# Fitting an antibody to a charged face of an EF-Tu-like domain

This site poses a problem of mixed chemistry. Its loops interleave lysines with acidic residues, beside strands bearing tyrosines and small nonpolar side chains. A binder must cover the nonpolar surface while compensating the charges it takes out of water.

The target is a translation elongation factor EFTu-like domain-containing protein, possibly just one domain of it, and the binder is an antibody Fv. All structures and binding outcomes here are computed predictions, not experimental findings.

Target sequence: MADKAVGKVAHYYDKICVAVVDVTGQLKVGDTIKIAGKAEGDELVQTVESMEIDHEKVKEAKKGQSVGLKVDKKVYEGTPVYKATE

Starting Fv: VH: QVQLVESGGGVVRPGRSLRLSCAASGFTFSDYDMNWVRQAPGKGLEWVAYIDSDGYYKYYRDSVKGRFTISRDDSKNTLYLQMNSLRTEDTAVYYCARESLRYGWSYSDRNYLLVWGLGTTVTVSS VL: DIVMTQSPLSLSVTPGEPASISCRSSQSKFSLFARDLLDWYLQKPGHSPQLLIYLVSNLASGVPDRFSGSGSGTEYTLKISRVEAEDVGVYYCMQEYYDFYTFGQGTKLEIK

Backbone model:
């Protein structure tokens, strides 16, 4: 099955490697996410280990929420976030 | 022999501009995030600005936002700080500082100012 | 804005005696992503600052093990088990929070 769009990078705190994701689908702790990098082939693929809304830890985020999450590589504002389905 | 050497300081009147340079040597400049930190006479350290290694993300302390611009030229191994509309409270020694190199996603090995330059003095007075 | 408050602001120590410097953050709510991003720097007289301790308790390369750091949340401590003449200077804590660094006001250490 094709990967599903679950959000978009709304903001990135480069100093602490935290992406703010505006969620457009369902996103849970434990999901594998994919975010394109600056150059072709420079894709971030990682497991979501933790998420926060308003400094509170959450296990799930739904359409219309914005969540903070740590990322292993730099991401860029406006980039779609996909959830791996396979 | 990692080294950072600042230049371009001087004495200027309020409202004027200065451009600071920081010449880097002994390491691959393009791999590192860079900062400016200042120290007013007899005062403590104050962070001023940040630029990431590819020059995409730039952050400023509120008191300089809109007046100062951080930039880098990796072909010259040089960090810059363009300081416009200078005020007397901008009087300080200005240091450039190199962050540690990030490795993977481990938080324990990054986000500290490992290497500091020698400093250059900016005096803003009437 | 976060304010980092150091105590004491000045410290006069007999060589061989311990010293302790505290650092308190005004930040009362902590994101799990940004807690304990706290470093210590030393600025020796006439010199640029140098890193001593990163992420609360890790010694930078070349820093003697008589230095130690501890703390969490809003309160952090730098300790020197036996002060030596080379330790004179101004000690700064620094907290990183999201977009910015914030330094404490400094603690001047002198030898009696």
């Amino acid at each position: 099955m094709a990967d599903k769009a679950v959000g978009k990078v709304a903001h990135y705190y480069d100093k602490i490697c935290v992406a703010v994701v505006d969620v457009t689908g369902q996103l849970k702790v434990g999901d594998t996410i994919k975010i394109a990098g600056k150059a072709e082939g420079d894709e971030l693929v990682q497991t979501v280990e933790s998420m926060e809304i308003d400094h509170e830890k959450v296990k799930e985020a739904k359409k219309g929420q914005s969540v903070g999450l740590k990322v292993d590589k730099k991401v860029y504002e406006g980039t779609p976030v996909y959830k791996a389905t396979e | 022999q990692v080294q950072l050497v600042e230049s371009g300081g001087g004495v200027v009147r309020p409202g004027r501009s200065l451009r600071l340079s920081c010449a880097a040597s002994g390491f691959t400049f393009s791999d590192y995030d860079m900062n400016w930190v200042r120290q007013a006479p007899g005062k403590g350290l104050e962070w001023v600005a940040y630029i990431d290694s590819d020059g995409y993300y730039k952050y400023y302390r509120d008191s300089v936002k809109g007046r100062f611009t951080i930039s880098r030229d990796d072909s010259k191994n040089t960090l810059y700080l363009q300081m416009n509309s200078l005020r007397t409270e901008d009087t300080a020694v200005y240091y450039c500082a190199r962050e540690s190199l990030r490795y993977g996603w481990s938080y324990s090995d990054r986000n500290y100012l490992l290497v500091w330059g020698l400093g250059t003095t900016v005096t803003v007075s009437s | 804005d976060i304010v980092m408050t150091q105590s004491p602001l000045s410290l006069s120590v007999t060589p061989g005696e311990p010293a302790s410097i505290s650092c308190r953050s005004s930040q009362s709510k902590f994101s799990l992503f940004a807690r304990d991003l706290l470093d210590w720097y030393l600025q020796k007289p006439g010199h640029s600052p140098q890193l001593l301790i990163y992420l609360v308790s890790n010694l930078a390369s070349g820093v003697p093990d008589r230095f130690s750091g501890s703390g969490s949340g809003t309160e952090y401590t730098l300790k020197i088990s036996r002060v030596e003449a080379e330790d004179v200077g101004v000690y700064y804590c620094m907290q990183e929070y999201y977009d910015f660094y914030t330094f404490g006001q400094g603690t001047k250490l002198e030898i009696k």

Binder residues are marked HC (heavy chain) or LC (light chain), and unmarked residues belong to the target. Numbering is sequential along each chain.

## Variant 1

Against the starting design, the variant with HC Asn35Ser, HC Tyr107Trp, HC Asn111Glu and LC Tyr98Ile loses on predicted affinity. LC Ile98 still lies against target Tyr13 and Ile16 but misses His55, which the tyrosine reached. HC Trp107 gives up the contact with Lys70, and both asparagine replacements lose a faint touch on Lys15. Reduced packing is a plausible cause.

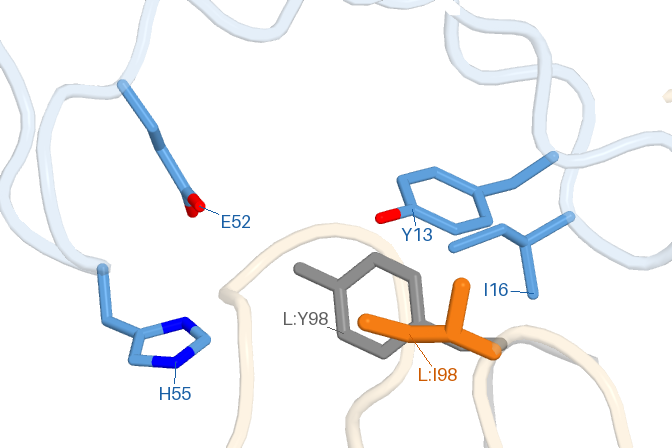
LC Tyr98Ile beside target Tyr13, Ile16 and His55, with the old side chain gray, the new one orange and target residues blue. Here and below, any dashes link polar atoms that lie close in one sampled model; only those that persist from model to model count as bonds in the text.

## Variant 2

Carrying HC Asp52His and LC Leu37Asp, the binder forms a predicted interaction far weaker than that of the running best, still the starting design. HC Asp52, in CDR-H2, made a salt bridge with Lys74, while LC Leu37 grazed Ile16. The new complex cannot be placed reliably, so I can only suspect the lost bridge, or the cost of a carboxylate near nonpolar Ile16.

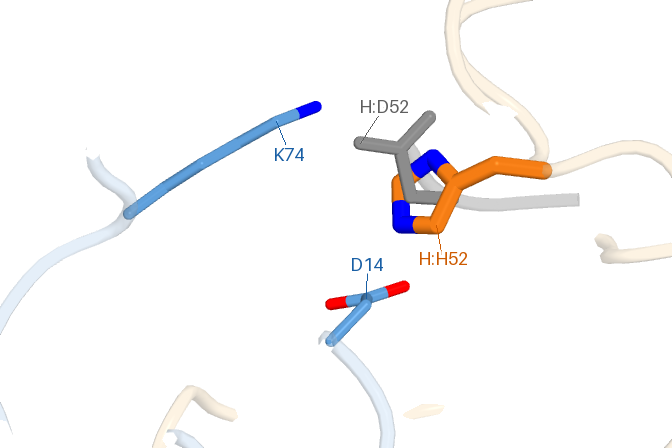
HC Asp52His with target Asp14 and Lys74.

## Variant 3

Carrying HC Tyr57Phe and LC Leu32Glu, the binder is predicted to bind better than the running best. HC Phe57 keeps the ring's seat among Tyr12, Asp14, Lys74 and Tyr76, giving up a hydrogen bond to the Val75 backbone. In CDR-L1, where leucine simply rested on Lys57, LC Glu32 adds a salt bridge to it and a hydrogen bond to Ser50. These may outweigh repulsion from nearby Glu52. Both replacements are carried forward.

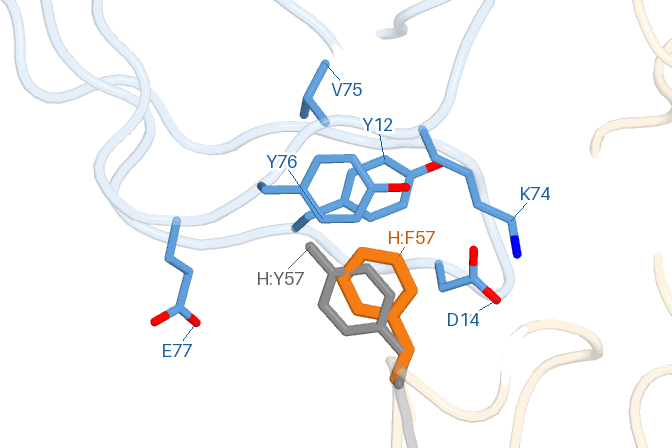
HC Tyr57Phe among target Tyr12, Asp14, Lys74, Val75 and Tyr76.

## Variant 4

Against the running best, the variant with HC Asn35Tyr, HC Tyr56Leu, HC Tyr59Leu and HC Arg102Lys roughly ties on predicted affinity. HC Leu59 loses the hydrogen bonds to the Tyr12 and Asp14 backbone, HC Lys102 drops the Asp14 salt bridge, and HC Leu56 scarcely reaches Lys38 and Tyr76. Target Lys15, however, gains a hydrogen bond from HC Tyr35 and a salt bridge with LC Glu96, which may compensate. The replacements are not kept.

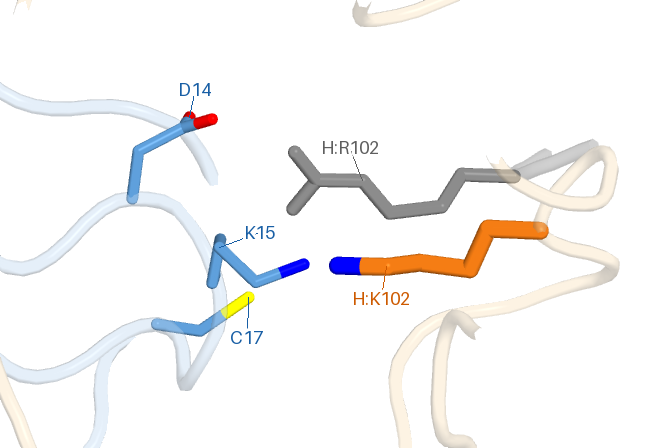
HC Arg102Lys near target Asp14 and Lys15.

## Variant 5

With HC Asp54Tyr, HC Tyr56Trp, HC Tyr59Lys and HC Ser108Glu, the modelled interaction is far weaker than that of the running best. No trustworthy arrangement emerges. Judging from the old contacts, CDR-H2 loses an acid paired with Lys74, gains bulk at Lys38 and Tyr76, and brings a positive charge toward Lys15, any of which could hurt. HC Ser108 had no stable contact to lose.

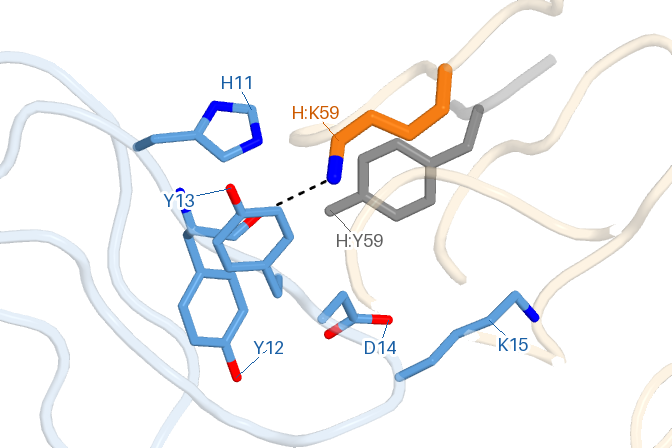
HC Tyr59Lys beside target Tyr12, Asp14 and Lys15.

## Variant 6

Carrying HC Phe57Asn and LC Ser31His, the binder is expected to bind far worse than the running best, and its placement becomes uncertain. Asparagine probably cannot fill the space the ring occupied against Tyr12, Asp14, Lys74 and Tyr76. Histidine may also crowd the spot where LC Ser31 hydrogen-bonded to Glu52 and touched His55.

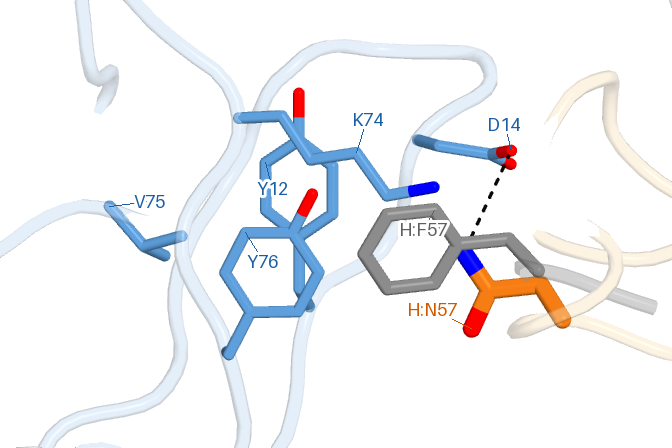
HC Phe57Asn with target Tyr12, Asp14, Lys74 and Tyr76.

## Variant 7

Against the running best, the HC Leu101Arg and HC Tyr103Arg variant about ties on computed affinity. Neither original CDR-H3 residue held the target steadily. HC Arg101 finds a hydrogen bond to the Asp14 backbone, while HC Arg103 finds no partner. The new bond perhaps only repays the cost of displacing water, and neither replacement is retained.

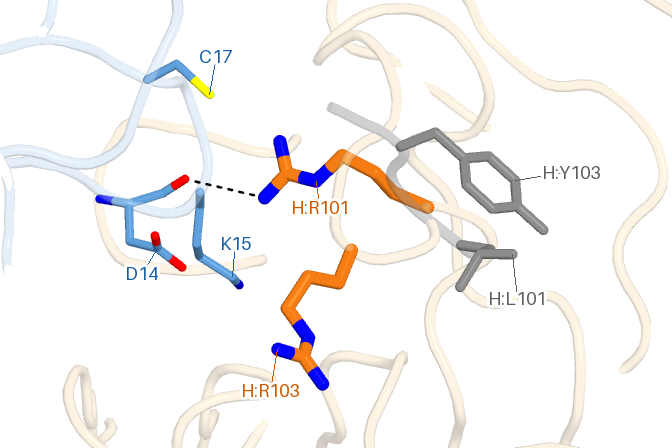
HC Leu101Arg and HC Tyr103Arg with target Asp14, Lys15 and Cys17.

## Variant 8

Carrying HC Asp52Gln and LC Tyr98Ser, the binder forms a predicted interaction far weaker than that of the running best. There is no dependable structure to inspect. Glutamine lacks the charge that paired HC Asp52 with Lys74, and serine is probably too short to span Tyr13, Ile16 and His55 as LC Tyr98 did, so both chains may lose their hold together.

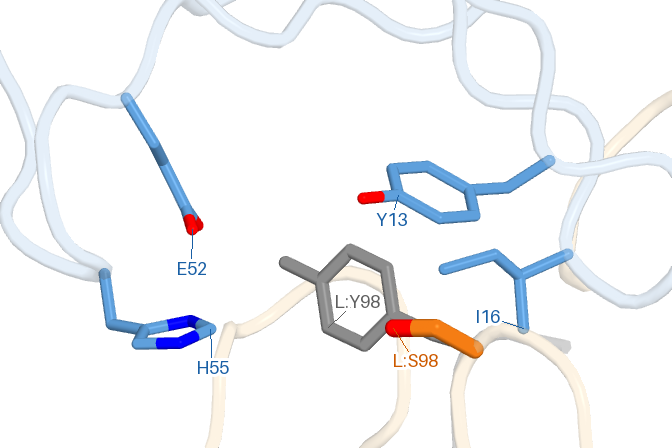
LC Tyr98Ser beside target Tyr13, Ile16 and His55.

## Variant 9

With HC Tyr59His, HC Asn111Ser, LC Glu32Gln and LC Phe33Ser, the binder is predicted to bind far worse than the running best. Its position on the target is unresolved. LC Phe33 covered Val18, Gly68, Leu69 and Lys70 on the strands, a surface serine could hardly bury, and LC Gln32 cannot keep the Lys57 salt bridge. The heavy-chain replacements, both near Lys15, may add to the loss.

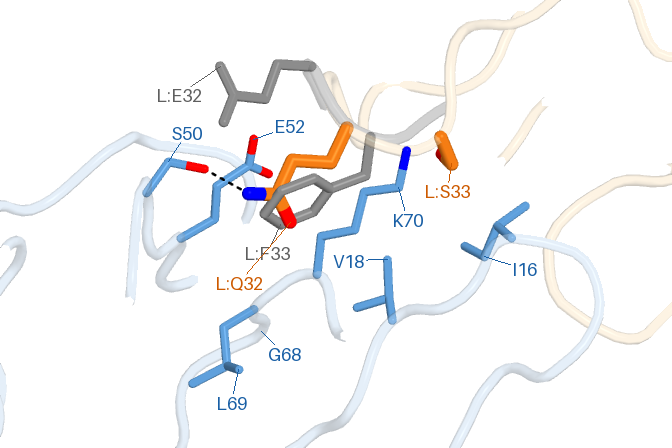
LC Phe33Ser and LC Glu32Gln with target Val18, Ser50, Glu52 and Gly68 to Lys70.

## Variant 10

Against the running best, the variant with HC Tyr59Glu, HC Arg102Asn, HC Tyr107Lys and LC Tyr98Leu loses on modelled affinity. HC Glu59 and HC Asn102 both let go of Asp14, and LC Leu98 keeps Tyr13 but loses Ile16 and His55. HC position 107 has no lasting contact before or after. Variant 4 tolerated similar losses at Asp14, so the difference may lie in the missing LC ring or the lack of compensation at Lys15.

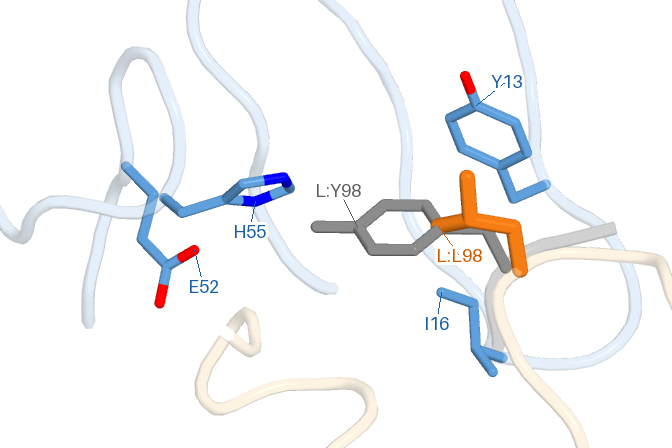
LC Tyr98Leu with target Tyr13, Ile16 and His55.

## Variant 11

Carrying HC Ser53Asp, HC Tyr56Asp, HC Ser108Arg and LC Phe100Tyr, the binder forms a computed interaction stronger than that of the running best. HC Asp53 turns a glancing contact with Lys74 into a salt bridge. HC Asp56 pairs with Lys38 and hydrogen-bonds to Tyr76, residues the tyrosine only leaned on. HC Arg108 has no settled partner and LC Tyr100 still just brushes Lys15, so the more acidic CDR-H2 is the likeliest explanation. All four are carried forward.

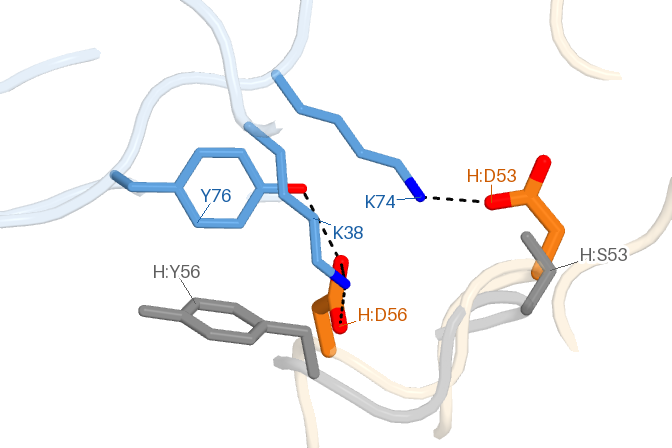
HC Tyr56Asp and HC Ser53Asp with target Lys38, Lys74 and Tyr76.

## Variant 12

Carrying HC Arg110Gln and LC Tyr101Asp, the binder is expected to bind better than the running best. In CDR-L3, the tyrosine lay along Lys15 and hydrogen-bonded to it. The aspartate forms a salt bridge instead, while HC Glu99 loses its own bridge to that lysine. Neither residue at HC position 110 makes steady contact here, though removing a positive charge may make Lys15 easier to accommodate. Both replacements are kept.

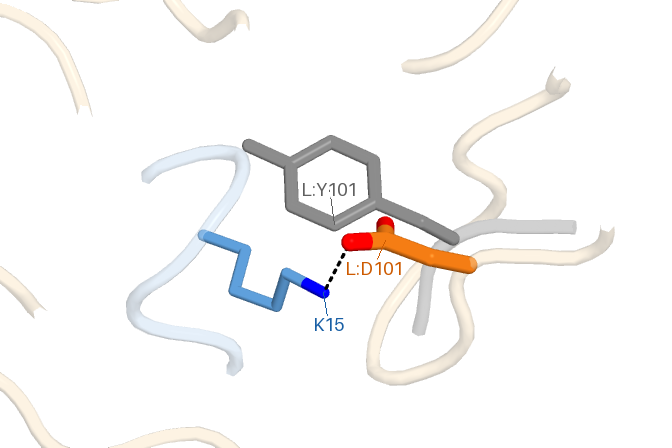
LC Tyr101Asp beside target Lys15.

## Variant 13

Against the running best, the HC Asn111Gly and HC Leu113Ile variant wins on predicted affinity. Neither new residue holds the target, and the asparagine's hydrogen bond to the Lys15 backbone disappears. Elsewhere in CDR-H3, HC Arg102 now bonds to that backbone, HC Tyr107 settles on Asp72, and HC Arg108 pairs with Asp14. Glycine may let the loop reseat itself, though the two replacements cannot be separated. Both are carried forward.

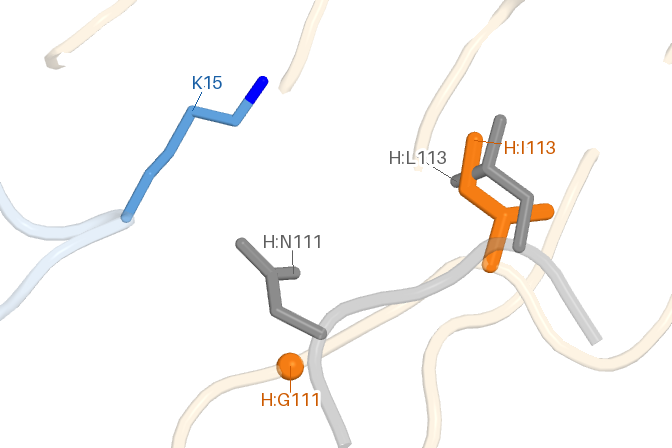
HC Asn111Gly and HC Leu113Ile with target Lys15.

## Variant 14

With HC Asp33Asn and LC Glu96Gln, the predicted interaction roughly matches that of the running best. HC Asn33 removes a negative charge close to Asp14, while LC Gln96 only skims Lys15, against which the glutamate packed. Relieved repulsion and lost contact may cancel, or both may be minor. The running best is unchanged.

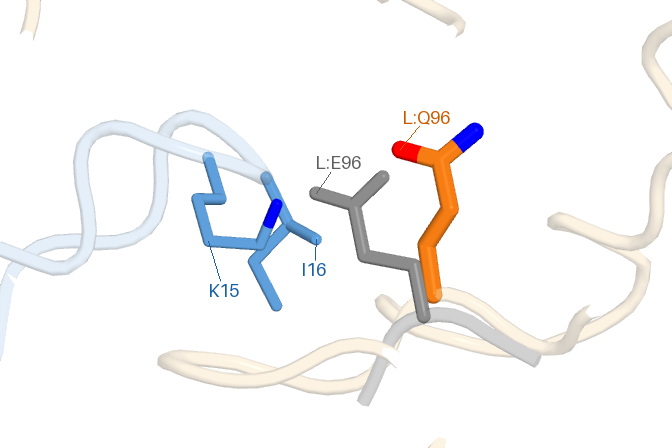
LC Glu96Gln near target Lys15 and Ile16.

## Variant 15

Carrying HC Asp53Lys, HC Phe57Tyr, LC Ser31Asp and LC Ala34Asp, the binder is predicted to bind far worse than the running best. HC Lys53 forfeits a salt bridge to Lys74, although HC Asp56 picks one up. LC Asp31 bonds to His55 but sets a carboxylate beside Glu52, the serine's former partner, and LC Asp34 adds another acid to that loop. HC Tyr57 regains its bond to the Val75 backbone, so mismatched charge seems the likelier culprit.

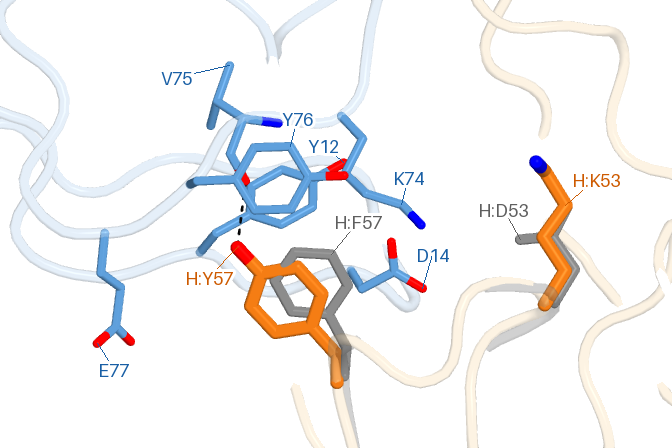
HC Phe57Tyr and HC Asp53Lys with target Tyr12, Lys74, Val75 and Tyr76.

## Variant 16

Against the running best, the variant with HC Tyr59Ser, LC Phe30Arg, LC Phe33Leu and LC Asp101Thr loses heavily on computed affinity. HC Ser59 no longer reaches the Tyr12 and Asp14 backbone, and LC Thr101 reduces the Lys15 salt bridge to a hydrogen bond. HC Arg102 and HC Arg108 also lose contacts with Lys15 and Asp14, respectively. LC Leu33 keeps the phenylalanine's neighbours and LC Arg30 stays marginal, so I suspect the accumulated losses around Asp14 and Lys15.

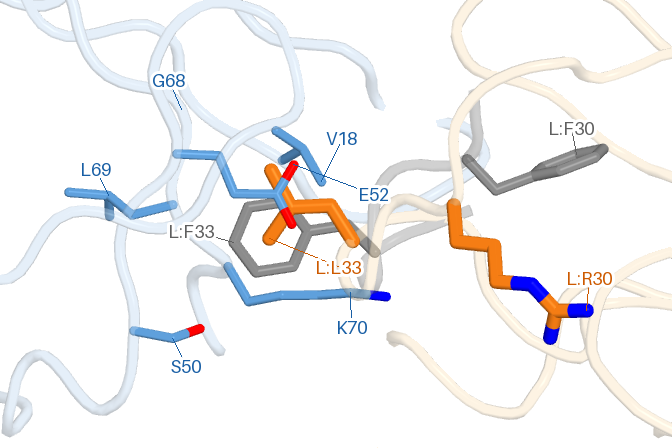
LC Phe33Leu and LC Phe30Arg with target Val18, Glu52 and Gly68 to Lys70.

## Variant 17

Carrying HC Tyr103Arg and LC Asp101Met, the binder forms a modelled interaction weaker than that of the running best. Methionine lies against Lys15 but cannot pair with its charge as the aspartate did. HC Glu99 resumes that pairing, while HC Arg102 slips off Lys15. HC Arg103 has no stable contact and was tolerated in variant 7, which points toward the lost aspartate.

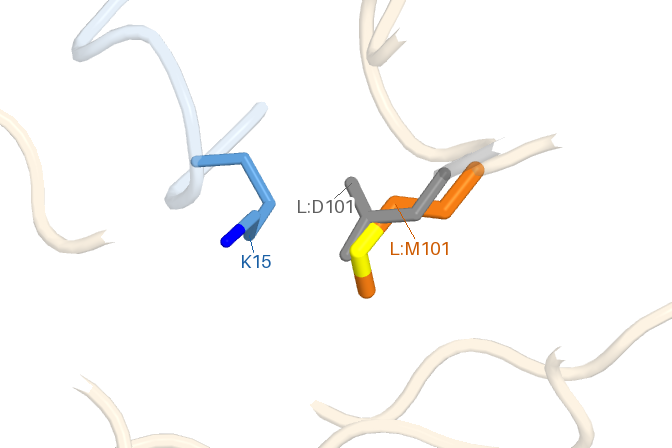
LC Asp101Met beside target Lys15.

## What this target wants from a binder

The overall best is variant 13, which combines the replacements of variants 3, 11, 12 and 13. It is predicted to bind far better than the starting design, through a confidently modelled interface.

Final Fv: VH: QVQLVESGGGVVRPGRSLRLSCAASGFTFSDYDMNWVRQAPGKGLEWVAYIDDDGDFKYYRDSVKGRFTISRDDSKNTLYLQMNSLRTEDTAVYYCARESLRYGWSYRDQGYILVWGLGTTVTVSS VL: DIVMTQSPLSLSVTPGEPASISCRSSQSKFSEFARDLLDWYLQKPGHSPQLLIYLVSNLASGVPDRFSGSGSGTEYTLKISRVEAEDVGVYYCMQEYYDYDTFGQGTKLEIK

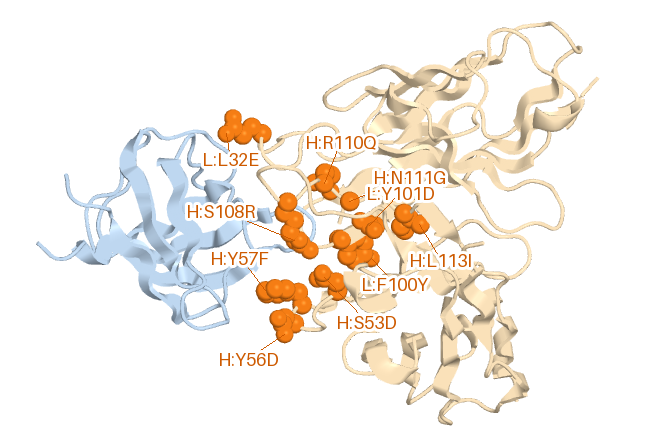
The whole final complex, with the target pale blue, the binder pale orange and side chains that differ from the start as orange spheres.

The predictions favor charge matched locally. The target's lysines call for carboxylates: HC Asp52, HC Asp53 and HC Asp54 at Lys74, HC Asp56 at Lys38, LC Asp101 at Lys15, and LC Glu32 at Lys57. Target Asp14 takes HC Arg102 and HC Arg108, perhaps helped by flexibility at HC Gly111, while Glu52 takes a small neutral donor, LC Ser31.

Between the charges, they favor rings: HC Phe57 against Tyr12 and Tyr76, LC Tyr98 across Tyr13, Ile16 and His55, and LC Phe33 over the strands around Val18. HC Tyr50 and HC Tyr59 add packing and hydrogen bonds at Asp14 and Lys15, although one variant lost HC Tyr59 and still tied.

They disfavor shrinking the rings at HC 57, LC 33 and LC 98, removing the acids facing Lys74 or the one at LC 101, and adding acid near Glu52 without a lysine to receive it. Because every variant combined replacements, these preferences for individual positions remain inferences.